User: The target is a PLAT domain-containing protein from Cohnella: MGECRYVAEVKTSNEGGSGTDDDVLLSIASYTKVLDGNGKEKWSNEVKLADWNLDTDNDDFETGAVNKFYREDIYFANIDRISLEIVPNGTNVTPSSAWKVEYVKIIRTYAGESTSFIFPINTWMGIEERDPSQNDLKAIVIADKTGVICHYKKVMTDDLNLNMKTAFENCK
The starting binder is a nanobody, numbered sequentially: EVQLQASGGGLVQAGGSLRLSCAASRSISYLGQIGWYRQAPGKQRELVASIRGGRTYPYPDSVKGRFAISRDNAENTVYLQMNSLKPEDTAVYYCNTNHVLIPDFWGQGTQVTVSS

Computed backbone of the complex, before any changes:
Amino acid sequence: MGECRYVAEVKTSNEGGSGTDDDVLLSIASYTKVLDGNGKEKWSNEVKLADWNLDTDNDDFETGAVNKFYREDIYFANIDRISLEIVPNGTNVTPSSAWKVEYVKIIRTYAGESTSFIFPINTWMGIEERDPSQNDLKAIVIADKTGVICHYKKVMTDDLNLNMKTAFENCK
Amino acid sequence: EVQLQASGGGLVQAGGSLRLSCAASRSISYLGQIGWYRQAPGKQRELVASIRGGRTYPYPDSVKGRFAISRDNAENTVYLQMNSLKPEDTAVYYCNTNHVLIPDFWGQGTQVTVSS
Repeated sequence: MGECRYVAEVKTSNEGGSGTDDDVLLSIASYTKVLDGNGKEKWSNEVKLADWNLDTDNDDFETGAVNKFYREDIYFANIDRISLEIVPNGTNVTPSSAWKVEYVKIIRTYAGESTSFIFPINTWMGIEERDPSQNDLKAIVIADKTGVICHYKKVMTDDLNLNMKTAFENCK
Repeated sequence: EVQLQASGGGLVQAGGSLRLSCAASRSISYLGQIGWYRQAPGKQRELVASIRGGRTYPYPDSVKGRFAISRDNAENTVYLQMNSLKPEDTAVYYCNTNHVLIPDFWGQGTQVTVSS
């Protein structure tokens, strides 16, 4: 039973060529202390919502757009981190358009009260066709309230389909 | 954190069918990509099926048309239906969950043996 309403508000940059037609997946996590197998505390991501496909019947993520996506769900007290991922569209992989994302804002409304969680991104996202050196597109980003803290790159000539993510690099 | 348990393996004759189960300790509605892999003796582990949300990804040619992945959110389980089994399908089958916000987690595998 969904007790809360969530809005994901995503701002695409006004820069020319910033939009994308690729699928965009949003995940939400808290970053909290948990117990390991020895009963000791450690900091860990706790995924609250994985792979919310941000899609509407409209053309999403056009240059300069502010897009809003709606979801009902249980109450998530802590929204400390998100991930954004550009994914290939279905069974035929095509070169990704570059997408520049300014921010993601998540608005939780519960019991008539709204709380906003803002994640600056300011990053070009996409999957490079062959050579990542020129455009430096990020296929996946992880962000907290300070901005992007981790990223991963992919090229279209890599195996994009069944092993979309394999390594946890350049992340704390 | 997340525990995955693969089950349903066994001995089957060529041409037969098996259904493997990957049970999760958390709701699979909140997990990322769930994949089935197999590893035959002396071979590297290979992905044979993958599902993310409600979307399945293309199967490798070695299993295309014979294997099907599906999910049941109410039972927190992902299934791998394996039909028209061949001796070459003999392997330990594993499931994992894959999400960038957490390290990969692998469950124990289940042995599938296909006799001629």
How does it sit?

Model: All structures and binding effects here are computed predictions, not experimental measurements. CDR3 lays V100 and L101 against target strands around I142, CDR1 reaches target V47 and D73, and CDR2 arginines pair with target D23, D51 and E85. Framework residues meet the target near L162. This design is the first template, meaning the best so far.

User: Binder G32, in CDR1, grazes target A50 and D51. Does G32H favour or disfavour binding?

Model: It strongly disfavours predicted binding. No reliable pose emerges, perhaps because histidine needs more room than glycine.

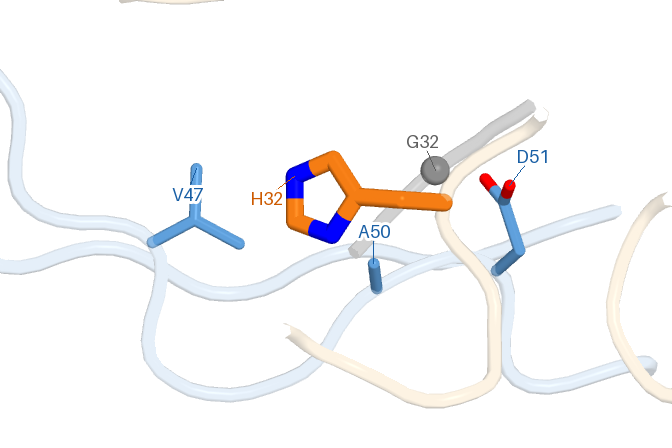
G32H overlaid on the template's pose near target V47, A50 and D51, with the old side chain gray, the new orange and the target blue. Dashes in these pictures mark polar contacts in a single prediction; the description keeps to bonds found in a majority of the models.

User: Binder L101 nestles among target N45, V47, S83 and I142, its backbone hydrogen-bonding to N45. Does L101P bind more firmly?

Model: No, far less firmly, by prediction. The pose becomes uncertain. Proline lacks a backbone NH and restricts the loop, probably spoiling its fit.

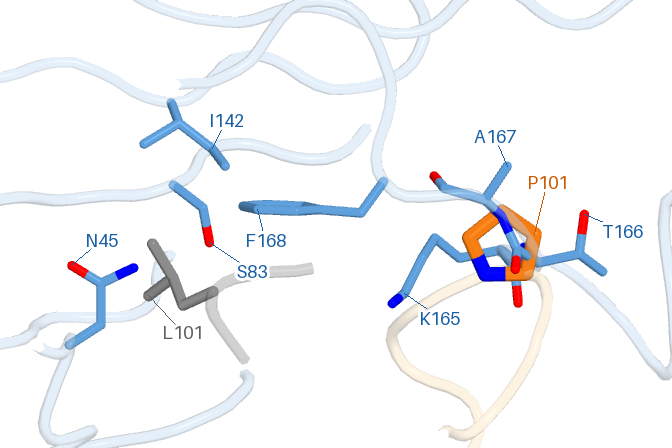
L101P overlaid on the template's pose near target N45, S83 and I142.

User: Next come R26V, Y30R, V100I and L101N. R26 bonds to target V47's backbone, Y30 touches target L49 and D73, and V100 and L101 meet target I142. The consequence?

Model: None, as modelled. The binder shifts: V26, I100 and N101 lose steady contact, while R30 lies against target L49, D73 and I74. New hydrogen bonds to target A50, R71 and N53 may compensate.

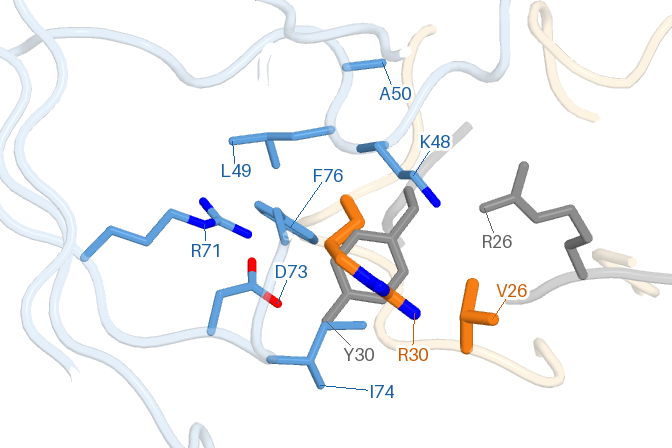
Y30R and R26V near target L49, A50, D73 and I74.

User: How would G32P, R55D, V100F and L101V fare together? G32 skims target A50, R55 in CDR2 pairs with target D23, and V100 and L101 flank target I142.

Model: Likely far worse than the template, with no dependable predicted pose. Aspartate could repel target D23, but no mutation can be singled out.

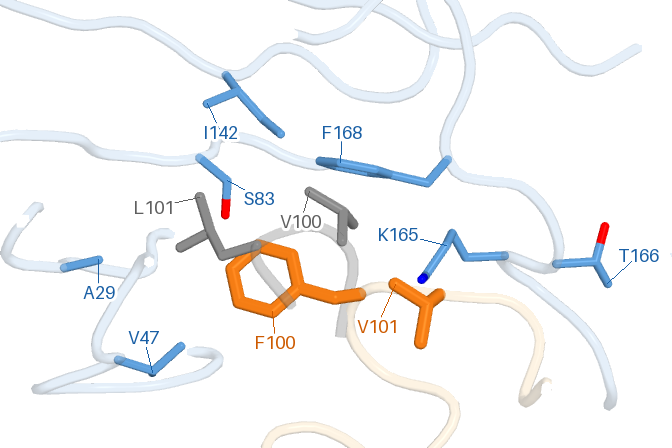
V100F and L101V overlaid on the template's pose near target V47, S83 and I142.

User: Does R55Y, replacing that salt bridge to target D23, favour binding?

Model: It is predicted to neither help nor hurt. Y55 finds no steady partner, while binder Y30 gains a backbone bond to target A50. The bridge seems dispensable here.

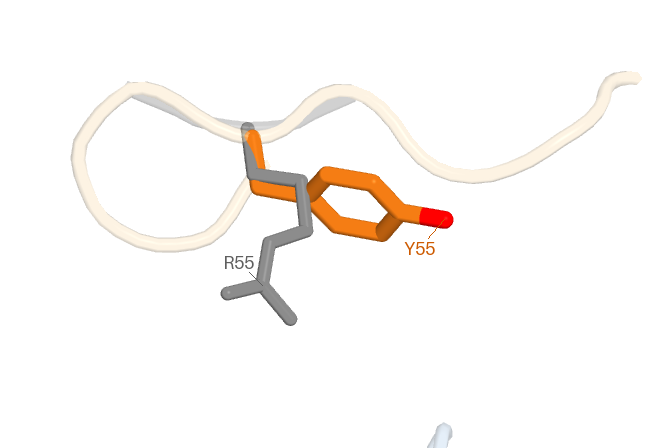
R55Y, with the old binder overlaid on the new pose.

User: Y30 hydrogen-bonds to target D73, and L101 rests on target V47 and I142. Does Y30F with L101I hold more firmly?

Model: No, less firmly in the prediction, and without a trustworthy pose. The missing hydroxyl or isoleucine's earlier branching could be responsible.

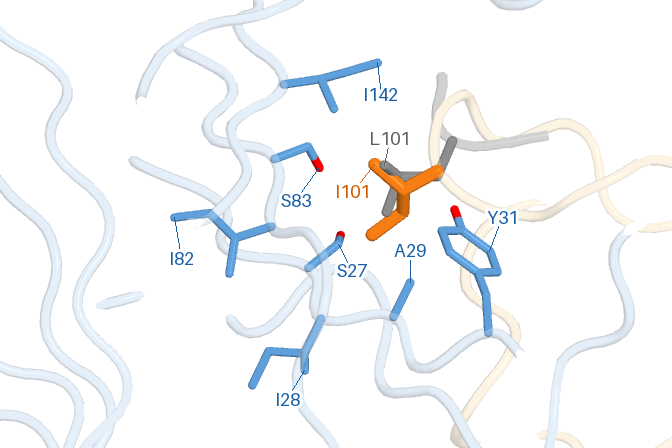
L101I near target S27, A29, S83 and I142.

User: Take Y30R, Q33K, R52H and P58I. Y30 contacts target L49 and D73, Q33 brushes target N161, R52 bridges target D51 and E85, and P58 grazes target L162. One word?

Model: Improvement, as predicted, so this becomes the template. R30 forms a salt bridge with target D73, bonds to K48's backbone and leans on F76. K33 hydrogen-bonds to target N161, H52 to target E85, and I58 has no steady contact. The added polar pairings plausibly help, though credit is shared.

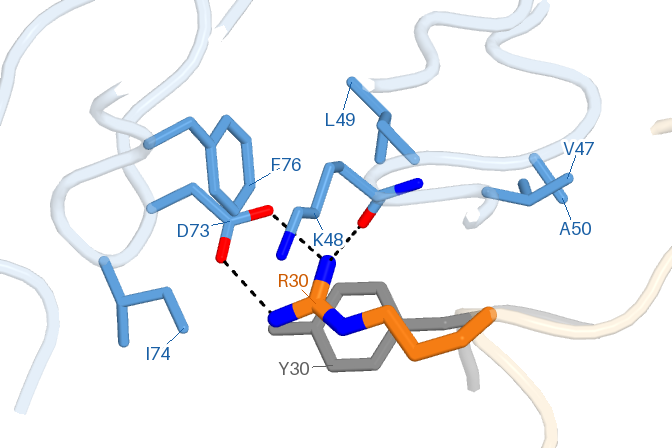
Y30R near target K48, D73 and F76.

User: G53's backbone bonds to target N53, and P103 in CDR3 rests on target F168. How would G53Q with P103D fare?

Model: Likely worse, the prediction says. The pose moves, Q53 bonds to target D51's backbone, and D103 only skims target S44. Losing nonpolar contact with F168 may contribute.

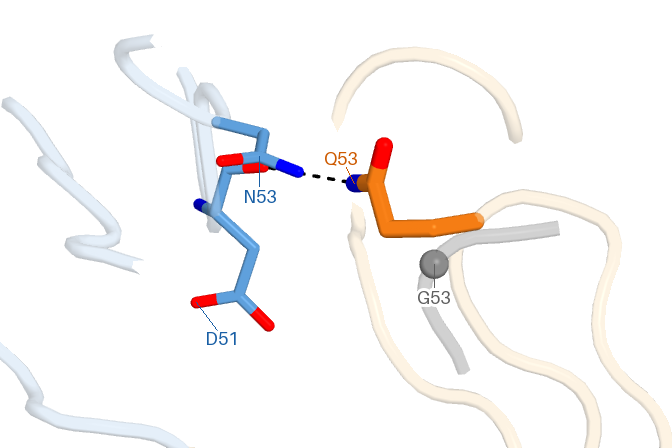
G53Q near target D51 and N53, with the old binder overlaid on the new pose.

User: R30 pairs with target D73, K33 with N161 and H52 with E85, while Y57 grazes target V87. Do R30S, K33P, H52R and Y57T together favour binding?

Model: They heavily disfavour predicted binding. The binder shifts, and although R52 bridges target D51 and E85, S30 barely reaches the target and P33 and T57 lack steady contacts. Losing both CDR1 anchors probably hurts.

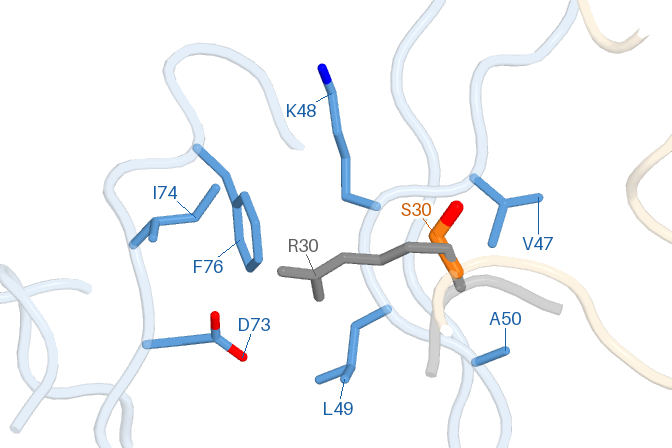
R30S near target V47, K48, A50 and D73.

User: R55 meets target D23 and N89, and V100 meets target I140, I142 and M164. Is binding firmer with R55D and V100I?

Model: No, it is expected to be much weaker. In a shifted pose, I100 keeps both target isoleucines and reaches Y152, while D55 disengages. Since tyrosine was tolerated at 55, repulsion from target D23 is plausible, though not isolated.

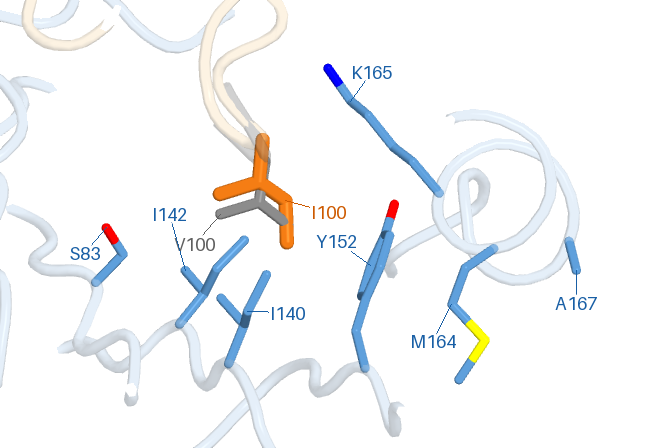
V100I near target I140, I142, Y152 and M164.

User: In CDR1, I28 has no steady contact and S29 makes a backbone bond with target A50. What follows from I28L and S29N?

Model: Improvement, by prediction, and both carry forward. L28 still has no steady partner and N29 keeps the same bond, so the contacts don't explain it.

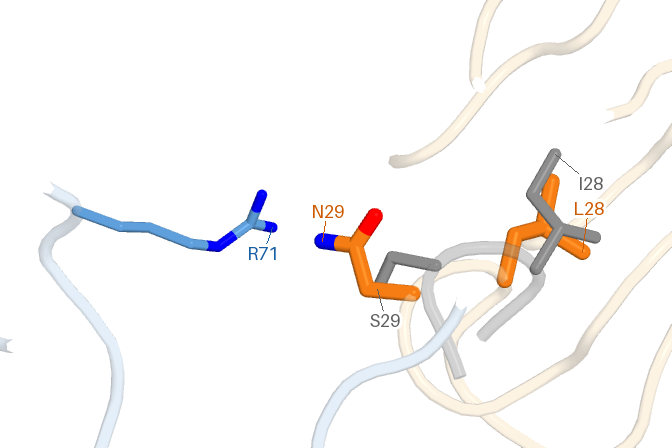
S29N and I28L near target R71.

User: How would L31F, G53H, Y59W and I102P fare? L31 brushes target A50, G53 bonds to target N53, Y59 skims target N161, and I102 lies on target V47.

Model: Likely far worse, with no credible modelled pose. Three bulkier residues and a CDR3 proline might crowd or distort the loops.

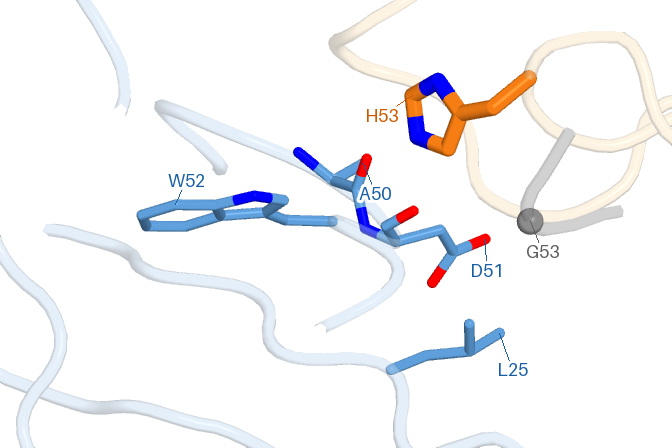
G53H overlaid on the template's pose near target L25, A50 and D51.

User: R26 and I102 contact target V47, R30 pairs with target D73, and R55 with target D23. Do R26G, R30L, R55Y and I102L favour binding?

Model: They sharply disfavour it in the model. Y55 hydrogen-bonds to target D23, and L102 keeps target V47 and adds T166, but G26 and L30 disengage. Losing R30's salt bridge is a likely contributor.

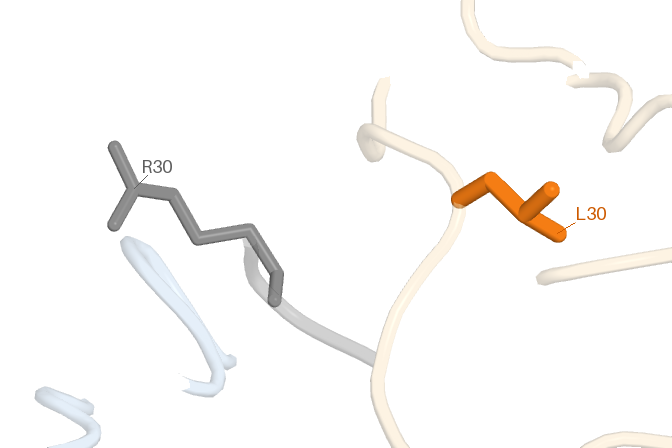
R30L, with the old binder overlaid on the new pose.

User: G53 and L101 make backbone bonds to target N53 and N45, while Y57 and Y59 graze target V87 and N161. Do G53P, Y57S, Y59I and L101G tighten the hold?

Model: No, the predicted hold is far looser. No pose is convincing. Glycine removes leucine's packing and proline constrains CDR2, so either could matter.

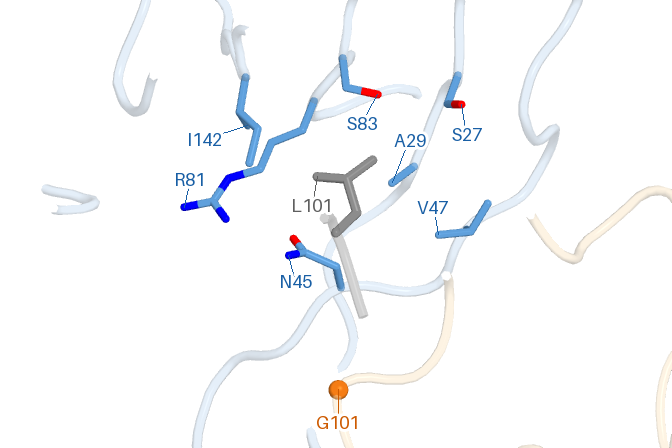
L101G overlaid on the template's pose near target N45, V47, S83 and I142.

User: R30Y and H52R restore two starting residues. R30 touches target K48, D73 and F76, and H52 target L25 and E85. One word?

Model: Decline, as computed. R52 regains salt bridges to target D51 and E85, but Y30 only rests on target K48. Those bridges apparently cannot make up for R30's lost contacts.

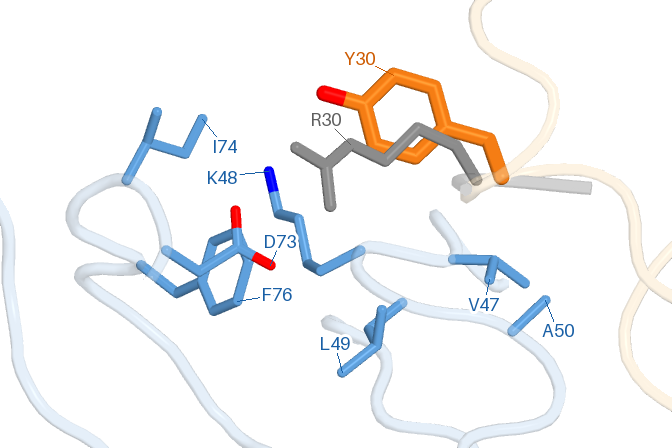
R30Y near target K48, D73 and F76.

User: I102 lies against target V47. How would I102F fare?

Model: Likely better, by prediction, making it the template. F102 still covers target V47, while binder Y59 gains a hydrogen bond to target N161 and binder D104 packs against target K165. The larger ring may seat the binder more snugly.

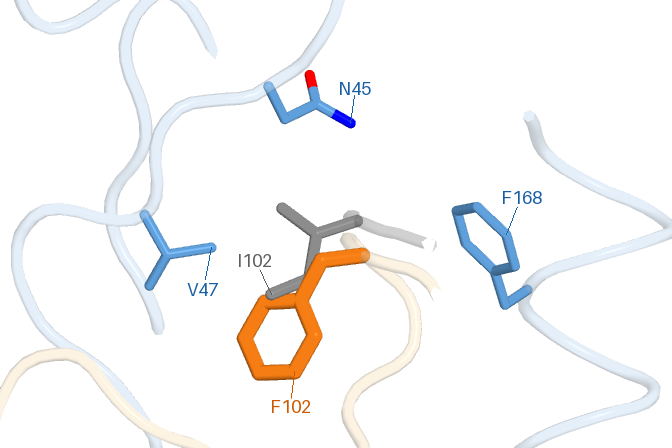
I102F near target N45, V47 and F168.

User: Which design is best overall, and what does this target want?

Model: This one carries I28L, S29N, Y30R, Q33K, R52H, P58I and I102F, and is predicted to bind far better than the start, with a confident interface: EVQLQASGGGLVQAGGSLRLSCAASRSLNRLGKIGWYRQAPGKQRELVASIHGGRTYIYPDSVKGRFAISRDNAENTVYLQMNSLKPEDTAVYYCNTNHVLFPDFWGQGTQVTVSS

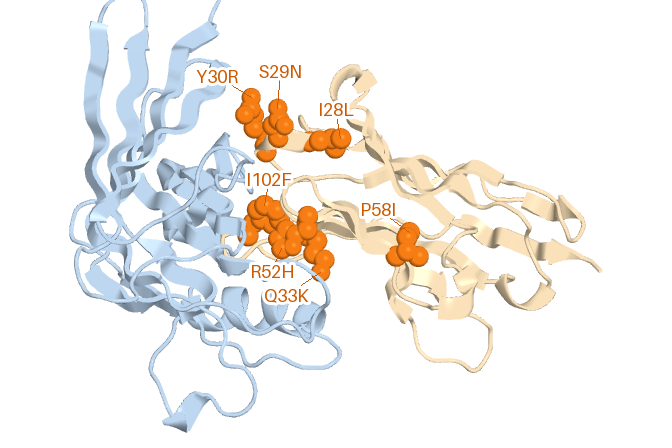
The final complex, with the target pale blue, the binder pale orange and changed side chains as orange spheres.

The predictions favour a nonpolar CDR3: valine at 100 against target I140 and I142, leucine at 101 and phenylalanine at 102 over target V47, and proline at 103 on target F168. Around it they favour arginine at 30 for target D73, lysine at 33 and tyrosine at 59 for target N161, and histidine at 52 for target E85. Of these choices, only L101 and F102 have support from single mutations.

Glycine appears preferable at 32 and 53, while 55 tolerates arginine or tyrosine. The predictions discourage histidine at 32 and proline at 101 and, less certainly, an acid at 55 or the loss of R30. Replacing L101 broke even only when the pose shifted and new bonds formed elsewhere.